# Mutating an antibody Fv against a Vibrio metal-binding protein

The starting design is an antibody Fv that sits on its target through the three heavy-chain CDR loops. The target is a metal-binding protein from Vibrio, or possibly one domain of it.

Target: MSNSTHGHRVMELLRDSTLTLEALQQEVNHRFGASTRFHTCSQQDLTLTQLMTFLISKEKVVEVDAGLTLNQEKICHH

Starting design: VH: QVQLVQSGAEMKKPGASVKVSCKASGYSITRRLIHWVRQAPGQGLEWMGWIAAALNETNYAQKFQDWVTMTRDTSINTAYMELRLRSDDTAVYYCARTSTDDDGWDSADWGQGTLVTVSS VL: DIQMTQSPSFLSASVGDRVTITCRASQGINNLLAWYQQKPGKAPKLLIYAASSLQRGVPSRFGGSGSGTEFTLTISSLQPEDFATYYCQQAIQFPLTFGPGTKVEIK

Backbone model:
């Protein structure tokens, strides 16, 4: 019912890795279940693609040649 | 500094299409959403949609869903808005880059605007 | 869709006056409200984001307040360069929507 995963947990998957969206989807399915939805502080009920669009648009995630990775300049230090 | 430079003014007839370019400098367009916003003469601002250049995703306002296409060419750091024109589409068309200072979708960086005049 | 209204539509004020413009949203938008200034022939310029945060480079005479559905923009001492139209925008959800604008003229 409340199967919603906070976007920070997805960002942790990118801390030491660069993943294509497809590879990230497979890792998310493995860790959180294939039917999970995502949220942030301001956004609810997101697909993985919608979550990544938000994170990219806020410069927390960047696209490089090998895929998606964290933007070290914008990582929150809480 | 970040700049968004748009293509020049266009004069068109109803039924034609226009393709407005928005060339970014000072950052990669894959790093933020680009919104398209228009303003008819003497009127307010109307959001048309956005493109996320990294994932090549778009989101259009319902009013424009069958009329607008937003694309990009990341090799030249440029976003495009193509609109199939009707007689009431005379407006200045702006591109804008979404801000990161909050969790909202406001924009601090705007192109200079492109006037598209539709006349029969 | 979230409808935005503004009042007044038009105001005339003297240099040095305190000016207040209000904006109302048809449903709660938390603090995700932006204010823009637009001069003729120019793109909108972001003044205030998150209801009350001053954008870099914007003079401190501009201030914003409010949350939920009611918001204000205040210019504490109107200057000649403040002749413009002011728009609010809800920044919480798509479609993004703007208020109809408030035109400020010096009298």
């Amino acid at each position: 019912m409340s199967n919603s995963t906070h976007g920070h947990r997805v960002m942790e998957l990118l801390r030491d890795s660069t993943l294509t969206l497809e590879a990230l989807q497979q890792e998310v399915n493995h860790r959180f279940g294939a039917s999970t939805r995502f949220h942030t502080c301001s956004q609810q009920d997101l697909t993985l693609t919608q979550l990544m669009t938000f994170l990219i648009s806020k410069e927390k995630v960047v696209e490089v040649d090998a895929g998606l990775t964290l933007n070290q300049e914008k990582i929150c230090h809480h | 500094q970040v700049q968004l430079v748009q293509s020049g003014a266009e004069m068109k007839k109803p039924g034609a299409s226009v393709k407005v370019s928005c060339k970014a400098s000072g950052y990669s367009i894959t790093r933020r959403l680009i919104h398209w916003v228009r303003q008819a003469p003497g009127q307010g601002l109307e959001w048309m949609g956005w493109i996320a250049a990294a994932l090549n995703e778009t989101n259009y306002a319902q009013k424009f869903q069958d009329w607008v296409t937003m694309t990009r060419d990341t090799s030249i750091n440029t976003a495009y808005m193509e609109l199939r024109l009707r007689s009431d589409d005379t407006a200045v068309y702006y591109c804008a880059r979404t801000s990161t200072d909050d969790d909202g979708w406001d924009s601090a960086d705007w192109g200079q605007g492109t006037l598209v005049t539709v006349s029969s | 869709d979230i409808q935005m209204t503004q009042s007044p539509s038009f105001l005339s004020a003297s240099v040095g006056d305190r000016v207040t413009i209000t904006c109302r949203a048809s449903q709660g938008i938390n603090n995700l409200l932006a204010w823009y200034q637009q001069k003729p022939g120019k793109a909108p310029k972001l003044l205030i984001y998150a209801a009350s945060s001053l954008q870099r480079g914007v003079p401190s005479r501009f201030g914003g307040s409010g949350s939920g559905t009611e918001f204000t923009l205040t210019i504490s001492s109107l200057q000649p360069e403040d002749f413009a139209t002011y728009y609010c925008q809800q920044a919480i959800q798509f479609p993004l929507t703007f208020g109809p604008g408030t035109k400020v003229e010096i009298k």

Every structure and outcome here is computed, with each mutant judged by a score of its predicted interface and never by an assay. Antibody residues carry H: or L: for the heavy or light chain, target residues have no prefix, and numbering is sequential along each chain.

CDR-H1 and CDR-H2 follow a target helix and the loop after it. H:Glu57 lies against Thr49, H:Trp50 against Thr53, H:Leu55 against Met52 and Ile56, H:Ala54 against Ile56, and H:Leu33 against Ser57. H:Arg31 and H:Arg32 form salt bridges with Glu59. CDR-H3 makes backbone hydrogen bonds with Lys58 and reaches Ser42, Gln43, Phe54 and Lys74. This design is the current lead until a mutant outscores it.

## H:A52N

What happens when H:A52N puts an amide in CDR-H2? The mutation is computed to be strongly unfavorable. H:Ala52 only grazes Thr53, and the mutant has no reliable placement on the target. There may be little room for a larger side chain beside the helix.

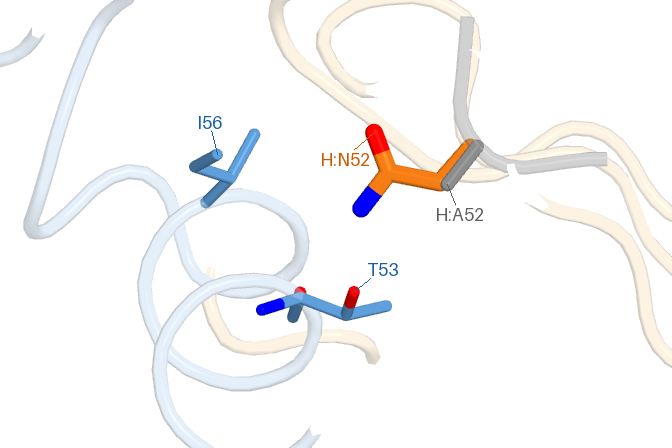
H:A52N near Thr53 and Ile56, laid onto the earlier design's pose, with the old side chain gray, the new one orange and target residues blue. These views use one predicted model apiece and draw its polar contacts as dashes; the text goes by what most predictions agree on, which may be fewer bonds.

## H:W105Q

How does H:W105Q in CDR-H3 fare? Predicted affinity is much lower. H:Trp105 rests against Gln43 and Phe54, whereas the glutamine mutant cannot be positioned with confidence. A flexible, polar side chain is probably a poor substitute for a broad ring next to phenylalanine.

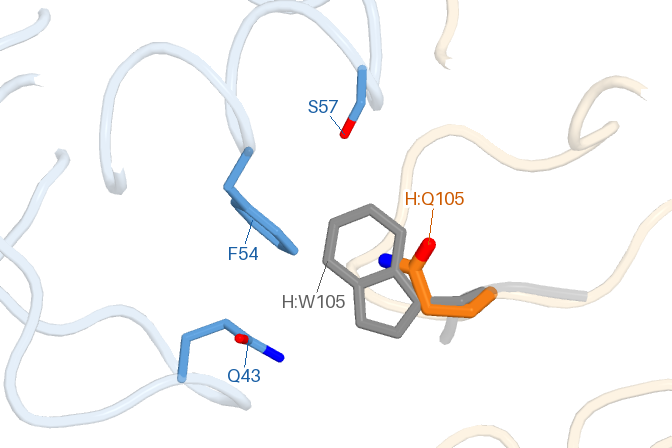
H:W105Q near Gln43, Phe54 and Ser57, laid onto the earlier design's pose.

## H:S99L and H:W105Y

What comes of pairing H:S99L with H:W105Y in CDR-H3? The pair is inferior by the score. In the current lead, H:Ser99 makes a backbone hydrogen bond with Lys58 and H:Trp105 meets Phe54. The mutant's pose is uncertain, and neither mutation can be blamed separately.

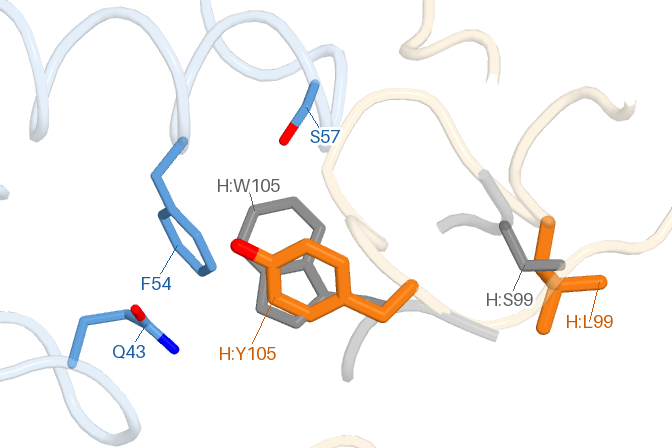
H:S99L and H:W105Y with Gln43, Phe54 and Ser57, laid onto the earlier design's pose.

## H:S99P and H:W105Y

And if H:S99P accompanies H:W105Y? The predicted effect is negative, again without a dependable pose. Proline restricts the backbone and lacks an amide hydrogen, which could disturb the loop's approach to Lys58. The tyrosine, shared with the previous mutant, could also be responsible.

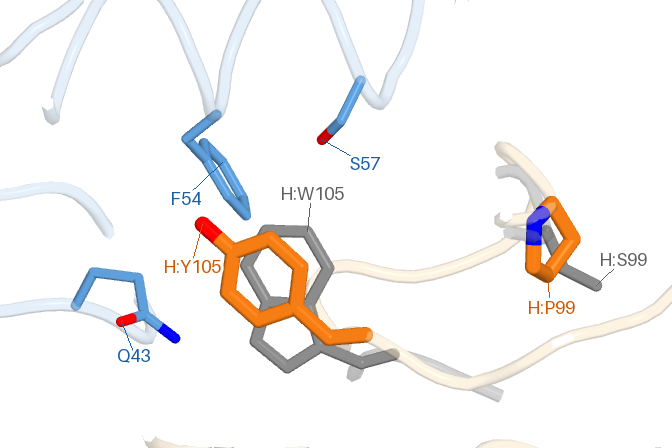
H:S99P and H:W105Y with Gln43, Phe54 and Ser57.

## H:L55S and H:T100K

What do H:L55S in CDR-H2 and H:T100K in CDR-H3 do together? This mutant is far inferior by the score, and its placement is unresolved. Serine removes most of the nonpolar side chain that covers Met52 and Ile56. Lysine brings positive charge where H:Thr100 touches Lys58 and Glu59 and hydrogen-bonds to Lys74. Either change could plausibly account for the loss.

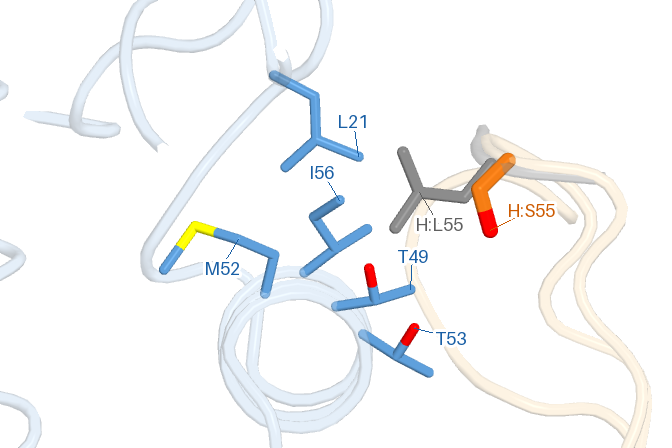
H:L55S with Leu21, Thr49, Met52, Thr53 and Ile56.

## H:L33Y

What is the effect of a ring in CDR-H1, through H:L33Y? Predicted affinity drops sharply. H:Leu33 sits against Ser57 on the helix, and no trustworthy pose emerges with tyrosine. The longer, rigid side chain may crowd a close approach.

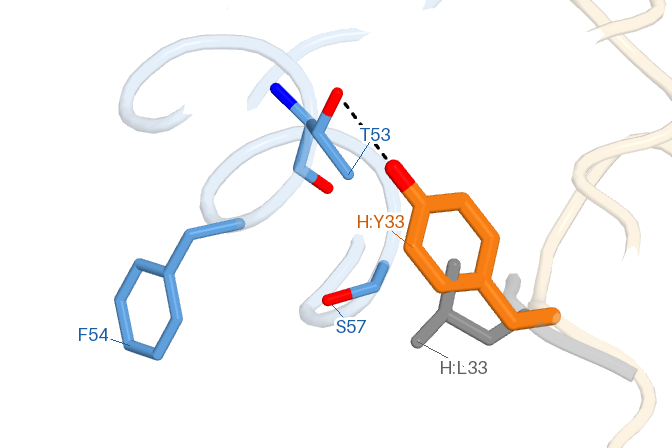
H:L33Y with Thr53, Phe54 and Ser57.

## H:L33W

How does H:L33W compare with the current lead? It is computed to be highly unfavorable. The leucine contact with Ser57 again gives way to an uncertain pose. Two aromatic substitutions with the same result suggest a limit on bulk here.

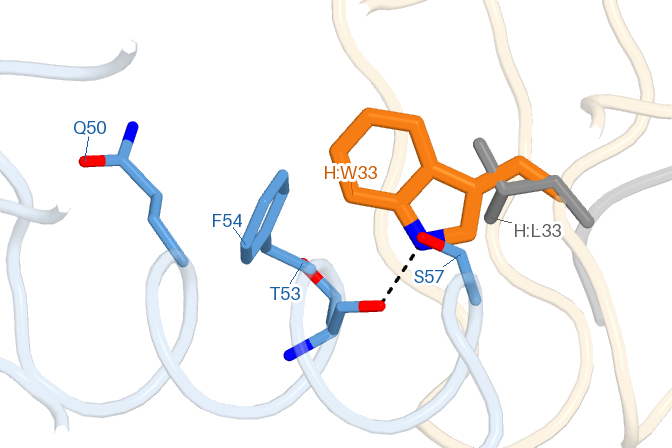
H:L33W with Gln50, Thr53, Phe54 and Ser57.

## H:R32K

What follows from H:R32K, which keeps the positive charge in CDR-H1? The predicted effect is strongly negative. H:Arg32 both lies against Glu59 and forms a salt bridge with it, while the lysine mutant finds no clear pose. Charge alone seems insufficient, perhaps because arginine's flat guanidinium group reaches farther and can donate several hydrogen bonds.

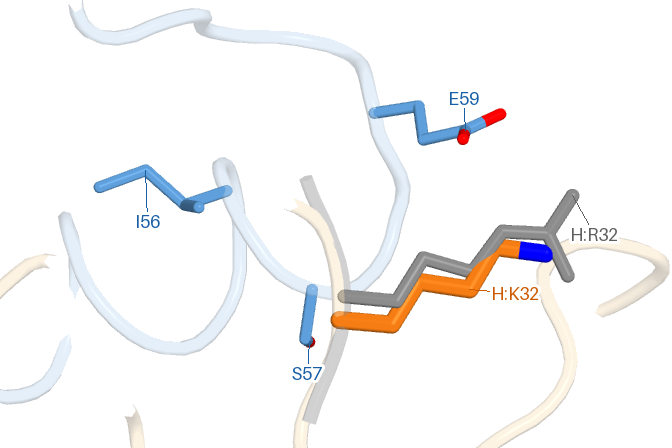
H:R32K with Ile56, Ser57 and Glu59.

## H:W105L

How does the aliphatic substitution H:W105L turn out? Predicted affinity is far lower. Leucine is hydrophobic but lacks the flat face that tryptophan offers Gln43 and Phe54, and the mutant is not reliably placed. Taken with the glutamine result, this suggests that the ring matters.

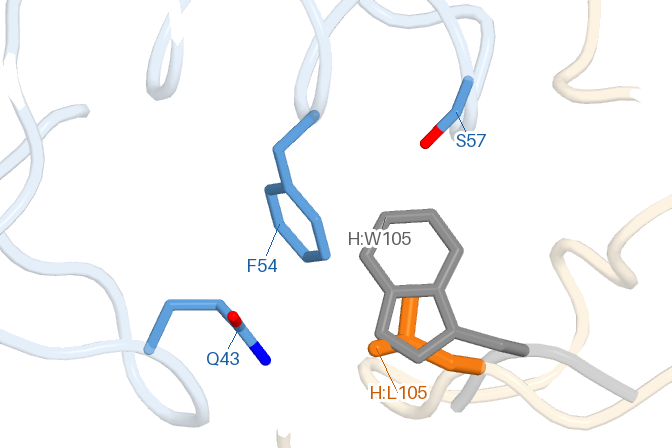
H:W105L with Gln43, Phe54 and Ser57.

## H:L55W and H:D103L

What results from combining H:L55W in CDR-H2 with H:D103L in CDR-H3? The combination is computed to be very unfavorable and yields no credible pose. Tryptophan may be too large for leucine's place on Met52 and Ile56. Replacing H:Asp103, which touches Ser42 and Phe54, may also reshape its loop. The two effects cannot be separated.

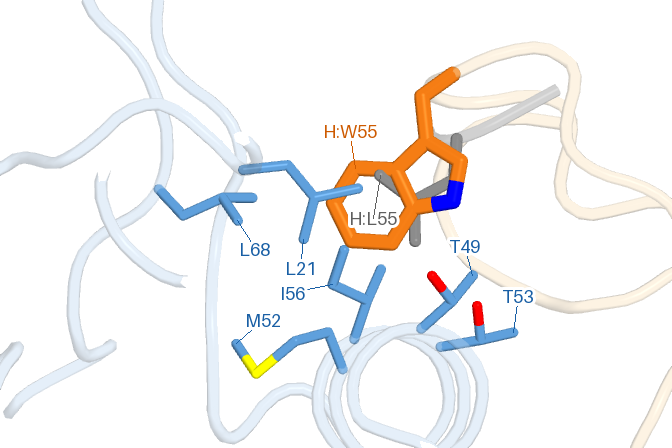
H:L55W with Leu21, Thr49, Met52, Thr53, Ile56 and Leu68.

## H:L55K

What does H:L55K do alone? The mutant is greatly inferior by the score, with its pose left in doubt. Leucine's partners, Met52 and Ile56, are nonpolar and cannot compensate a charge. All three replacements are consistent with a site that prefers a medium-sized hydrophobic residue, though only this one is tested singly.

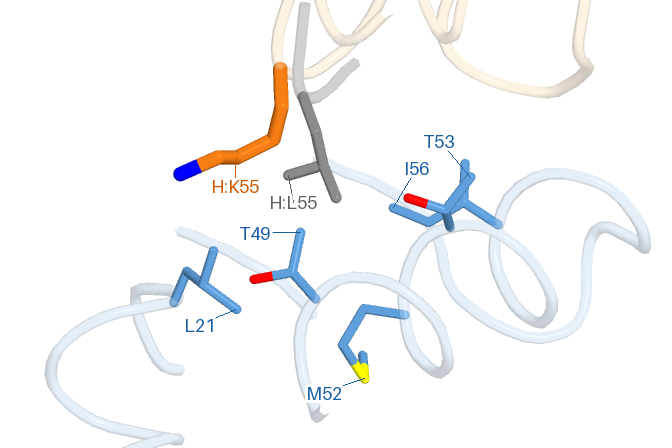
H:L55K near Leu21, Thr49, Met52, Thr53 and Ile56, laid onto the earlier design's pose.

## H:S99D

What happens when H:S99D adds an acid to CDR-H3? The predicted effect is heavily negative, and no convincing pose appears. H:Ser99 reaches Lys58 through a backbone hydrogen bond, so a new side-chain charge need not find that lysine. It might instead unsettle a loop already rich in aspartates.

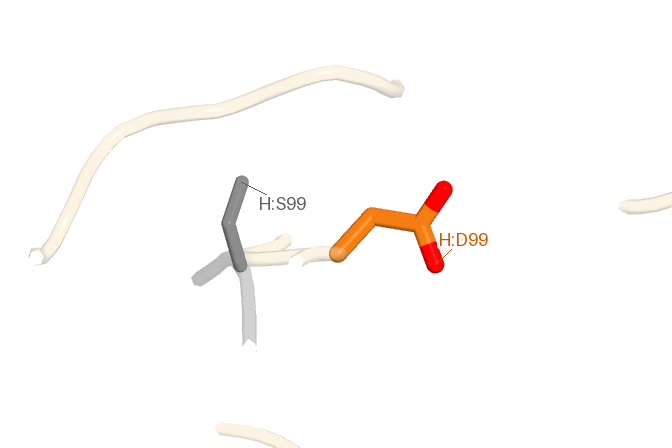
Close-up of H:S99D, with no target residue near enough to be drawn.

## H:T30R

How does H:T30R in CDR-H1 change matters? Predicted affinity is higher, and this mutant becomes the current lead. H:Thr30 scarcely reaches Ile56 and Glu63, but the longer, positive arginine forms a salt bridge with Glu63 on a target strand, a likely source of the gain. Elsewhere, H:Asp103 adds a backbone hydrogen bond with Ser42, and H:Arg31 stops packing against Glu59.

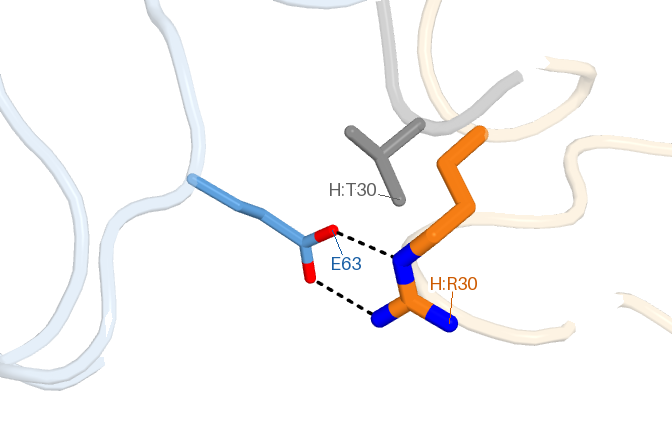
H:T30R with Glu63.

## H:W105F

With H:Arg30 in place, what does H:W105F do? Predicted affinity is essentially unchanged, so the current lead stays. Phenylalanine keeps the packing against Gln43 and Phe54 but cannot make the hydrogen bond to Gln43 that tryptophan has in this background. Aromatic packing therefore appears to matter more than that bond. H:Arg31 regains its packing on Glu59, while H:Glu57 loses a hydrogen bond to Thr53 and H:Asp103 leaves Phe54.

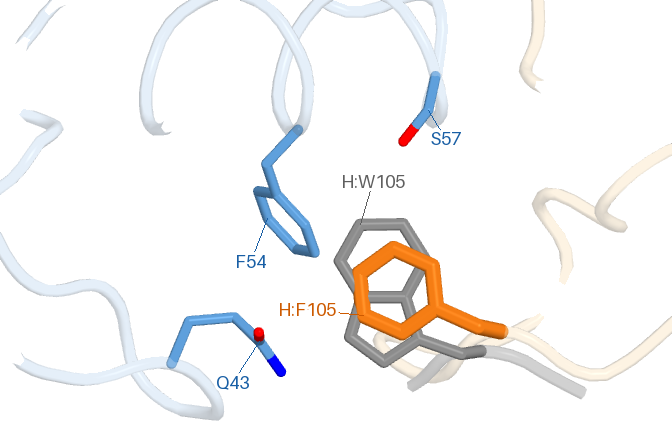
H:W105F with Gln43, Phe54 and Ser57.

## H:R30Y and H:R32H

What is the joint effect of H:R30Y and H:R32H in CDR-H1? It is computed to be unfavorable. Tyrosine touches Glu63 without a salt bridge, and the shorter, mostly neutral histidine keeps no lasting contact with Glu59 or any other target residue. Losing two charge pairs probably explains the decline, though their shares are unknown. The H:Glu57 bond to Thr53 and the H:Asp103 contact with Phe54 also disappear.

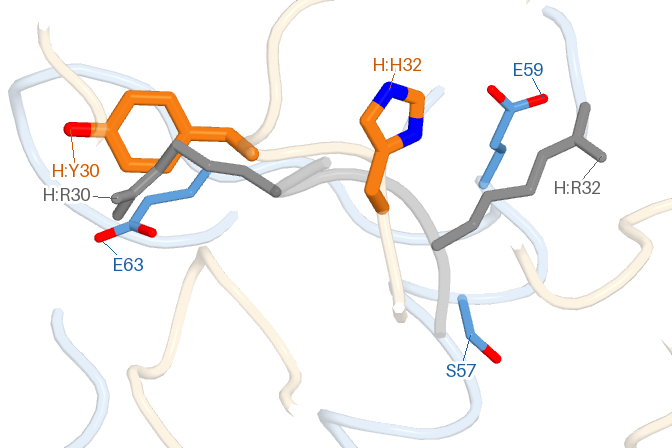
H:R30Y and H:R32H with Ser57, Glu59 and Glu63.

## H:S99N

How does a neutral amide fare in CDR-H3, through H:S99N? The mutant is superior by the score and takes over as the current lead. Asparagine keeps serine's backbone hydrogen bond with Lys58, so its own contacts do not explain the gain.

The differences lie elsewhere. H:Thr98 hydrogen-bonds to the backbone of Ser57, H:Leu55 reaches Leu68, and H:Arg31 packs against Glu59, while H:Glu57 loses its bond to Thr53 and H:Asp103 its contact with Phe54. Asparagine may support a useful loop shape that its charged look-alike, aspartate, does not.

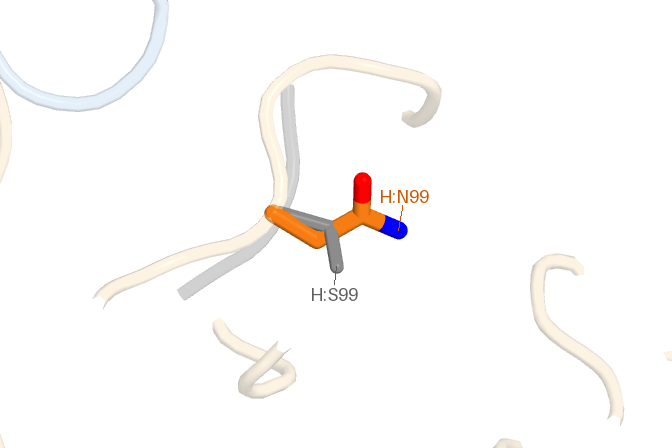
Close-up of H:S99N, with no target residue within drawing range.

## H:A52N in a new background

What does H:A52N do alongside H:Arg30 and H:Asn99? Predicted affinity is lower than for the current lead. Asparagine turns alanine's faint contact with Thr53 into a hydrogen bond, but H:Leu55 comes away from Met52 and Thr53, and H:Thr98 loses its bond to Ser57. As in the earlier attempt, crowding is a reasonable inference: the new bond seems to cost more in neighboring contacts than it returns.

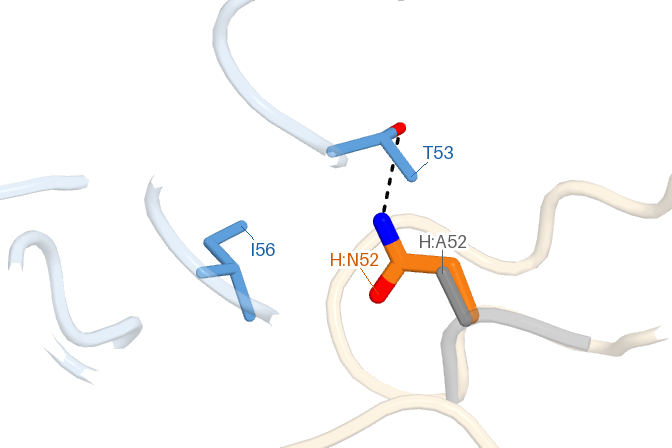
H:A52N with Thr53 and Ile56.

## H:W105Y and H:A108D

What happens when H:W105Y is paired with H:A108D in CDR-H3? The predicted effect is positive, and both mutations enter the current lead. Tyrosine stays against Phe54 but gives up tryptophan's packing and hydrogen bond with Gln43. Neither alanine nor aspartate at H:108 contacts the target consistently. H:Leu33 also loses a contact with Thr53, and H:Thr98 its bond to Ser57.

These contacts do not account for the improvement, and neither mutation can be credited alone. The two earlier tyrosine mutants have different partner mutations and a different background, so they do not settle the matter.

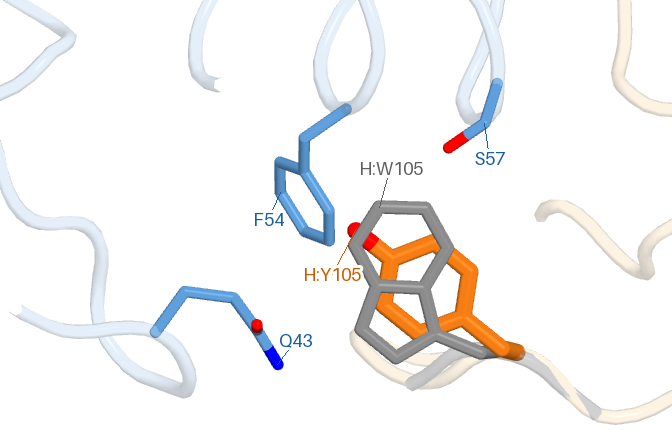
H:W105Y with Gln43, Phe54 and Ser57.

## The resulting design

The best design overall carries H:T30R, H:S99N, H:W105Y and H:A108D.

Final design: VH: QVQLVQSGAEMKKPGASVKVSCKASGYSIRRRLIHWVRQAPGQGLEWMGWIAAALNETNYAQKFQDWVTMTRDTSINTAYMELRLRSDDTAVYYCARTNTDDDGYDSDDWGQGTLVTVSS VL: DIQMTQSPSFLSASVGDRVTITCRASQGINNLLAWYQQKPGKAPKLLIYAASSLQRGVPSRFGGSGSGTEFTLTISSLQPEDFATYYCQQAIQFPLTFGPGTKVEIK

Its predicted affinity is much higher than that of the starting design, though the modelled interface is only moderately confident. H:Asp102 now forms a salt bridge with Lys58, and L:Ile92 makes a backbone hydrogen bond with Gln43. H:Arg32 keeps its bridge to Glu59 but also lies near the like charge of Lys74. The bridge from H:Arg30 to Glu63 is not among the final contacts, so its lasting role is uncertain.

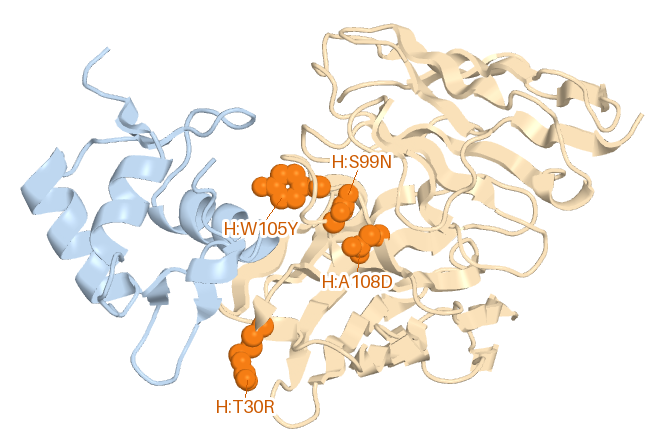
The whole final complex, with the target pale blue, the binder pale orange and the side chains that differ from the start as orange spheres.

## What this target wants from a binder

The predictions favor a close fit along the helix from Thr49 to Lys58. That means leucine at H:55 over Met52, Ile56 and nearby Leu68, leucine at H:33 against Ser57, and small alanine at H:52. Phe54 is best met by an aromatic ring at H:105, where phenylalanine matches tryptophan and tyrosine serves in the final combination.

On the acidic side, the predictions favor arginine at H:32 for Glu59 and, more tentatively, at H:30 near Glu63. Lys58 is held by backbone hydrogen bonds involving H:99, H:102 and H:104, with neutral, polar asparagine preferred at H:99.

They weigh against large rings at H:33, asparagine at H:52, lysine at H:32 or H:55, aspartate at H:99, and glutamine or leucine at H:105. On this surface, an added hydrogen bond is not expected to help if it displaces the packing around it.